A minibinder against a DUF6314 family protein

The surface that the binder covered was formed by strands and neighboring loops of a DUF6314 family protein from Gammaproteobacteria, with aromatic, aliphatic and charged side chains lying close together. The binder had 63 residues in three helices, with a loop between the second and third. All structures and binding outcomes here were computational predictions, and none came from an assay.

Target sequence, possibly one domain of the protein: MPRAAPSQINESAIIELRARLTDIRQLNFTAKPGPYSRTGWAGRGEARVQVSDDDDGLRFHESGEFTPAATGIAVAFRNVYRWVLHADHISLWHERFGRDAAVWLFDLVPTTPREMVAAKSHRCGDDRYDARLRVADEGFDLRWAIAGPRKDETLMYKYRP

Starting binder: MTPLEKYKEEIREAIKEFKEEAKRKGIEVDTTGLEDYVDNVNPNDPFSNLDLKSFLKRFLKLQ

This is the structural model for those sequences.
């Protein structure tokens, strides 16, 4: 019953994640190219996360640095994700270039009381972006999988207080 | 100017300044990859988020 999880599983996963989202303050991540990557950037990143609780969702304002393994020279980055919590799923939006340029990515749907997956991959041209979320004791993990003609990337995002 | 257009213009200007400074220092640089990145920035890509201006400044400082 993984796709049609009972309403109790859906409610538990959403409740567990909601309890953690507003407490997030930091992000650490790794980026690992797979065997078919032609553009892969292996490396590590870290960011501060400012959470704002707005009328239209919770926004993660991320500001930090990515350090490619090849160069060892950090590059700053900034991103904005908006989390919209519903009774049985969570919609994720990308807002790096402002609210007026918001891009819906996918809906995360529960598969266990502590895990969620993207119901449908996000498409950007010929590239697909999939995600899996796992609630942790303090915070949560978000694993990105990116596949395309030149891309084969895995990013493990670890969000923590 | 949209926030995306502003982001691209700031990086293009940073690349130009980087090339001029590298020339003054006698350093050969190839910025084709950076120029390709800027030309292909897409708001639908959830990872189009790098601040290349600060990276290029740091790189030149280390030289």

Each trial edited the template, meaning the best design up to that point, and was compared with it.

Trial 1 made L50K/D51K/R58M, in the loop and helix 3, and what it produced was weaker predicted binding. Binder L50 had rested on target V75, D51 had paired its backbone with target A76, and R58 had formed a salt bridge with target E65. The variant could not be placed reliably, so its contacts were unknown and no single edit could be blamed.

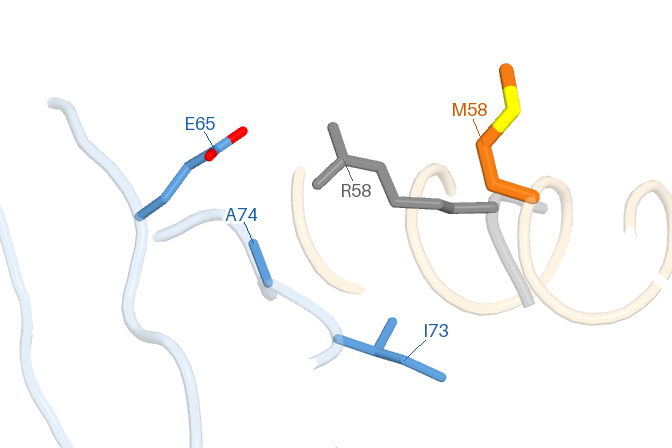
R58M near target E65, I73 and A74, with the variant laid onto the earlier pose, the old side chain gray, the new one orange and target residues blue. In every panel, a dashed line is a polar contact in that particular model; the text follows the consensus of the predictions, so the two can differ.

Trial 2 made F47Y/N49D/L50V in the loop, and the predicted interaction was severely undermined. Binder F47 had sat among target Y129, W144, I146, L155 and Y157, N49 against target F77 and N79, and L50 on target V75. No dependable pose emerged. Adding a hydroxyl and a charge beside hydrophobic groups may have been costly, as may shortening the leucine.

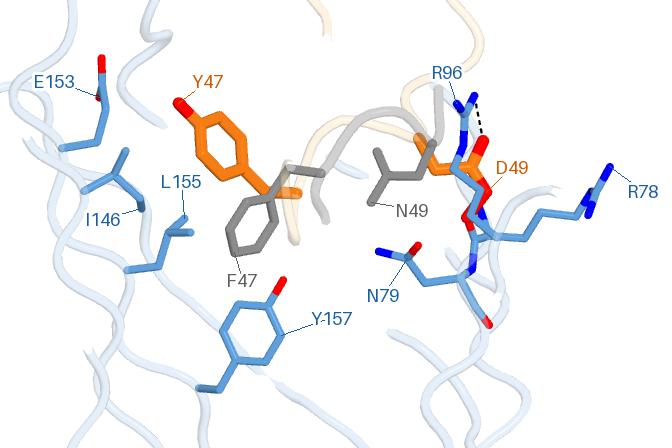
F47Y and N49D with target residues including R78, N79, I146 and Y157.

In trial 3, modelled binding under the loop edit F47I alone was roughly preserved. The pose shifted, and the isoleucine kept target L155 but exchanged the ring's other partners for target F29 and F66. An aliphatic side chain could apparently serve here, but the edit was not kept.

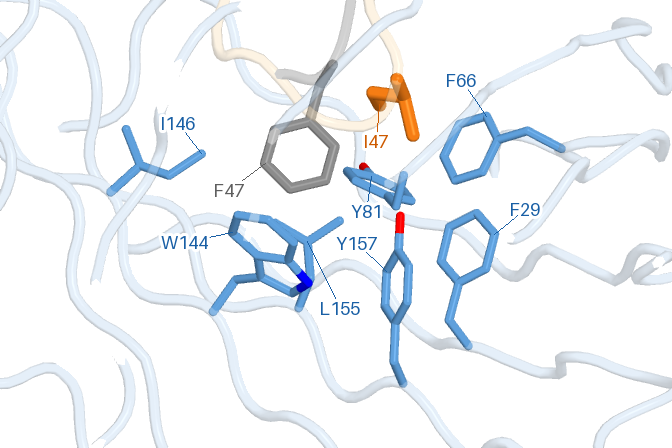
F47I with target F29, F66, W144 and L155.

Trial 4 tested N44T in the loop, and in silico the variant's affinity improved over the template. The asparagine had touched target C124 and made a backbone hydrogen bond to target H122. In a shifted pose, the threonine lay against target L105, H122 and Y129, its methyl group plausibly suiting these partly nonpolar neighbors. Binder Y37 also reached target W41, and binder D36 formed a salt bridge with target R38. This variant became the template.

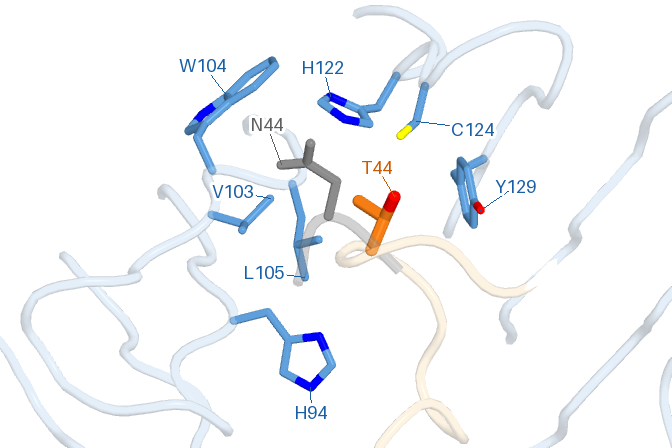
N44T with target L105, H122, C124 and Y129.

With F59I in helix 3, trial 5, predicted binding came out weaker than for the template. The phenylalanine had leaned on target I73, which the isoleucine only grazed, and binder S48 lost a backbone hydrogen bond to target R96. The smaller side chain probably lacked the reach to cover I73.

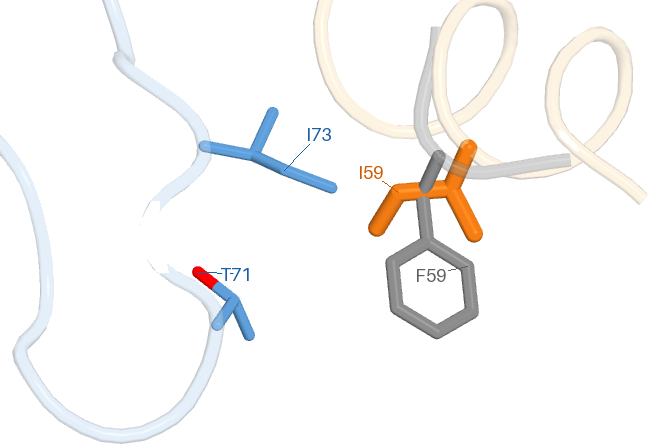
F59I with target T71 and I73.

What F47L produced in trial 6 was tighter predicted binding. In the template's shifted pose, binder F47 lay against target F29, A31, F66 and L155, and leucine kept all but A31. Binder D36 gained a salt bridge with target R150. Leucine may have fitted this hydrophobic pocket more comfortably, although the local contacts did not show why. The edit joined N44T in the template.

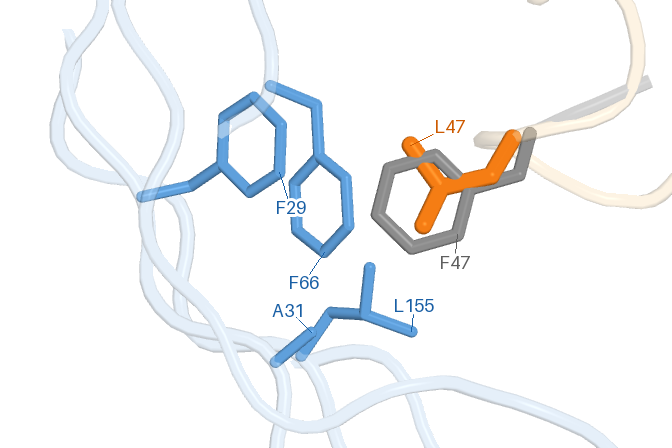
F47L with target F29, A31, F66 and L155.

Due to the loop edit P46F in trial 7, the modelled interaction was greatly weakened. The proline had nestled against target W144, I146 and L155, with its backbone hydrogen-bonded to target N79. Phenylalanine retained W144 and L155 but lost I146 and the hydrogen bond. The site probably needed proline's compact shape, its restraint on the backbone, or both.

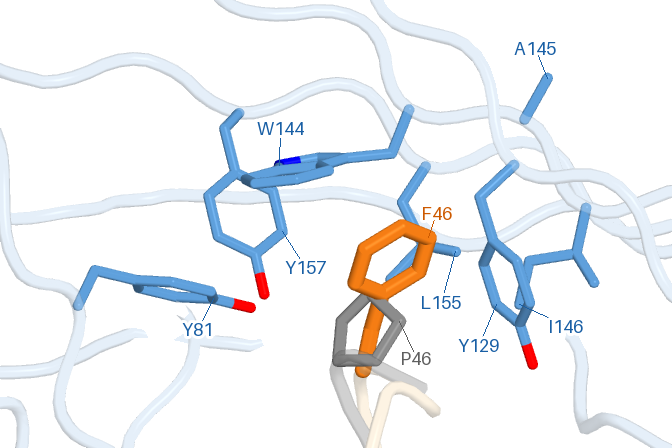
P46F with target residues including W144, I146 and L155.

In trial 8, predicted binding under the loop edit N42K was essentially unchanged. The asparagine had hydrogen-bonded to target D127 and Y129. Lysine kept the contact with target C124 and formed a salt bridge with D127, but gave up the Y129 bond and brought its positive charge near target K151. These effects may have cancelled, and N42 stayed.

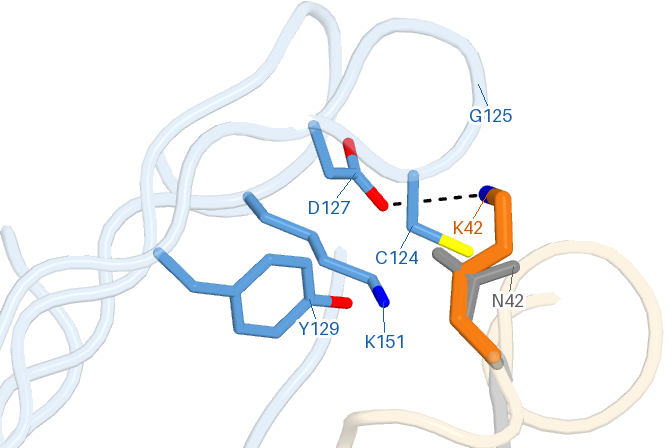
N42K with target C124, D127, Y129 and K151.

Trial 9 combined L4Q/Y37M/L50H, in helix 1, helix 2 and the loop respectively, and computed affinity declined sharply. Binder Q4 still met target F97, and M37 still met target W41. Histidine at binder position 50 kept target V75 but traded W41 for target F66 and F77. Polar side chains on such hydrophobic patches may have been unfavorable, but the edits could not be separated.

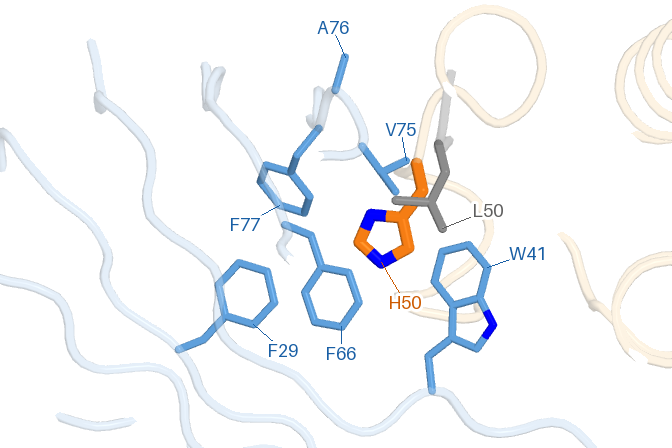
L50H with target W41, F66, V75 and F77.

With N40T/P43E/T44A, at the end of helix 2 and in the loop, predicted binding in trial 10 came out stronger than for the template. Binder T40 matched the asparagine's contacts with target T39 and K151. E43 kept the backbone hydrogen bond to target H94 and added contact with target V103. A44 still touched target Y129, but lacked the threonine's hydrogen bond to it and its contacts with target L105 and H122. Nearby, binder N42 and N49 gained hydrogen bonds with target R96, suggesting that the loop had settled better. No edit could be credited alone, and all were carried forward.

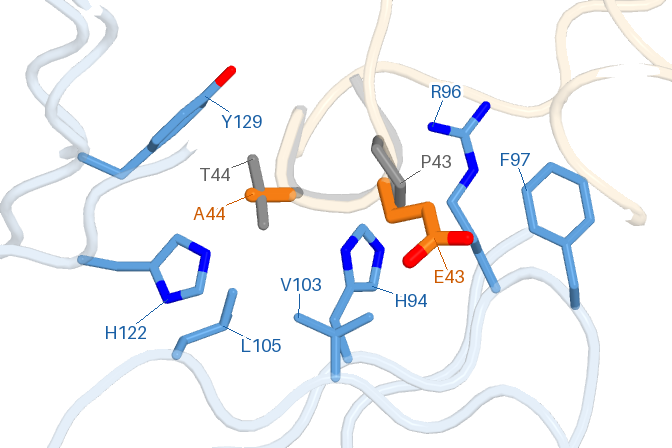
T44A and P43E with target residues including H94, V103, L105 and Y129.

What the loop edit S48R produced in trial 11 was weaker predicted binding. The serine had hydrogen-bonded to target R96. Arginine lay along target R96 and F97 but put like charges together, and the hydrogen bonds that binder N42 and N49 had gained with R96 disappeared. Repulsion and crowding were both likely causes.

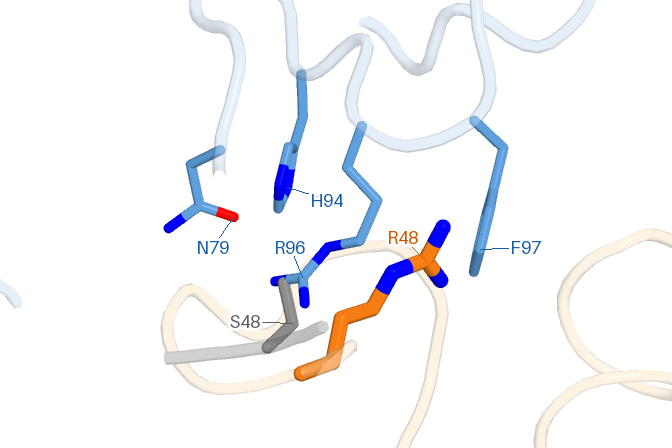
S48R with target N79, H94, R96 and F97.

Due to L4Y in helix 1, the predicted interaction in trial 12 was undermined. Both side chains rested on target F97, so that contact did not explain the decline. Binder N42, S48 and N49 each lost a hydrogen bond with target R96, hinting that the larger ring disturbed the loop indirectly.

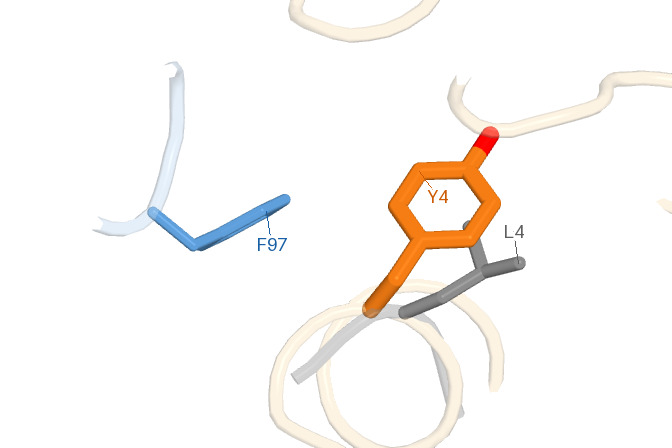
L4Y with target F97.

In trial 13, modelled binding under the loop edit A44P was heavily impaired. The alanine had touched target Y129, and the variant gave no trustworthy pose. Since asparagine, threonine and alanine had all been accommodated, proline's restricted backbone or missing amide hydrogen was the likely problem.

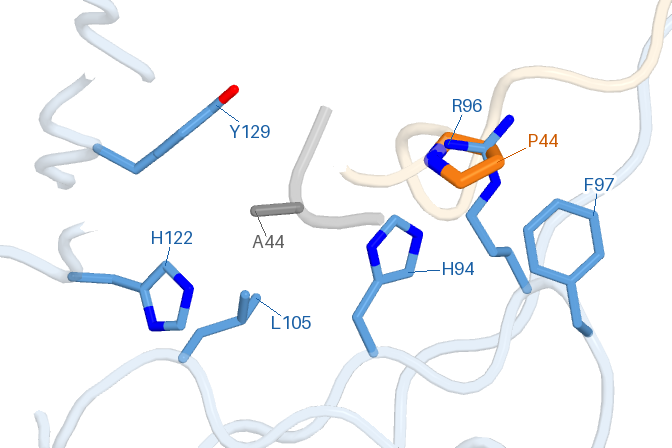
A44P near target H94, L105, H122 and Y129, with the variant laid onto the earlier pose.

Trial 14 tested D45M in the loop, and in silico affinity fell below the template's. The aspartate had formed a hydrogen bond with target Y129 and a salt bridge with target K151. Methionine still touched Y129 but could supply neither polar interaction, which suggested that the carboxylate mattered.

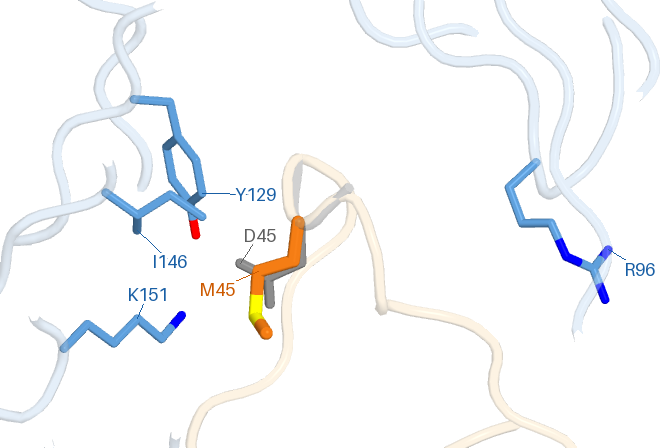
D45M with target R96, Y129, I146 and K151.

With L47D/N49F/R58N, in the loop and helix 3, predicted binding in trial 15 came out far weaker. Binder position 47 lost its hold on target F29 and F66, and position 58 came away from target I73. Binder F49 lay against target H94, R96 and F97, but without the asparagine's hydrogen bonds to target R78 and R96. Any of these losses could have contributed.

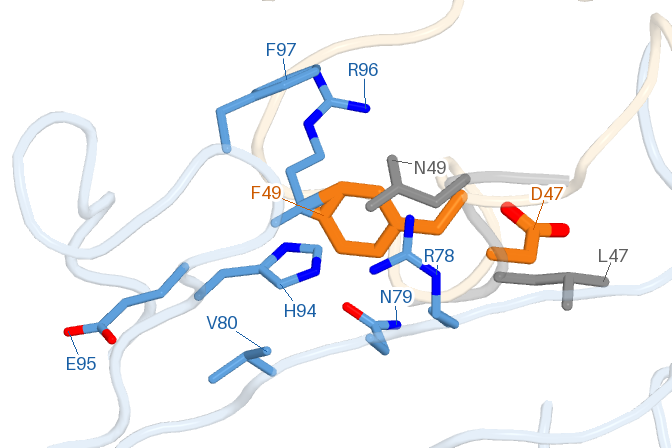
N49F and L47D with target residues including R78, H94, R96 and F97.

What D45E produced in trial 16 was practically unaltered predicted binding. Glutamate reproduced the aspartate's hydrogen bond to target Y129 and salt bridge with target K151, though it came near the like charge of target E153. Alongside D45M, this implied that the acid mattered more than its length. The template kept D45.

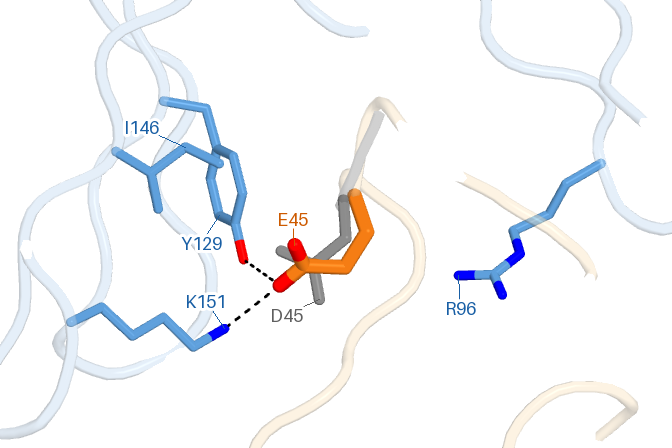
D45E with target R96, Y129, I146 and K151.

Due to L47D alone, in trial 17, the modelled interaction was severely undermined. The binder took a different pose, and the aspartate found no lasting partner, whereas leucine had lain against target F29 and F66. A charge was presumably too costly to bury between those rings. This edit could have accounted for much of the loss in trial 15.

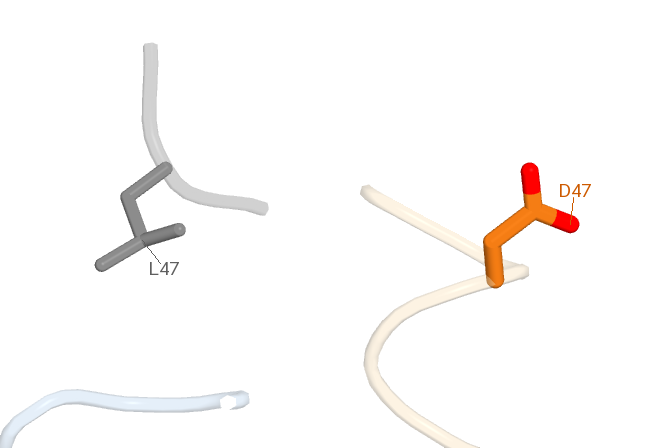
L47D with the old binder laid onto the new pose, and no target residue near enough to be drawn.

In trial 18, predicted binding under L62K, near the end of helix 3, was about the same as the template's. The leucine had touched target I73, while lysine made no persistent contact. This peripheral contact seemed dispensable, but the edit was not kept.

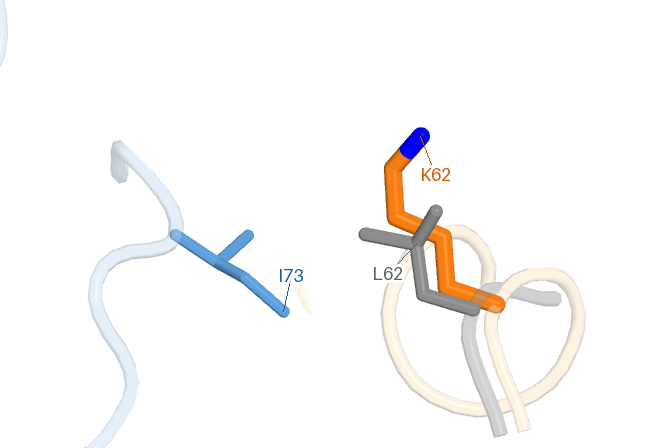
L62K with target I73.

The best design was the template from trial 10, which differed from the start by N40T/P43E/N44A/F47L. Its predicted binding was far better than the starting binder's, and its interface was modelled with confidence.

Final binder: MTPLEKYKEEIREAIKEFKEEAKRKGIEVDTTGLEDYVDTVNEADPLSNLDLKSFLKRFLKLQ

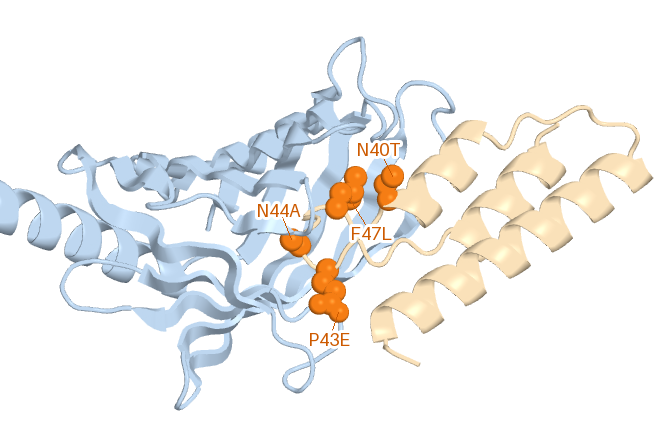
The whole final complex, with the target pale blue, the binder pale orange and the side chains that differ from the start as orange spheres.

The predictions favored a binder whose loop carried most of the interface. They favored proline at binder position 46 against target W144 and I146, and a hydrophobic residue, preferably leucine, at 47 against target F29 and F66. Position 45 did best with an acid facing target Y129 and K151, position 44 with a small residue such as threonine or alanine, and position 48 with serine beside target R96. The best design also retained binder N49 and L50, although these were only ever changed along with other residues.

Outside the loop, the predictions favored binder L4 on target F97 and binder F59 on target I73, while position 62 tolerated lysine. They disfavored tyrosine at binder position 4, proline at 44, loss of the acid at 45, a bulky ring at 46, a negative charge at 47, arginine at 48 and a shorter side chain at 59.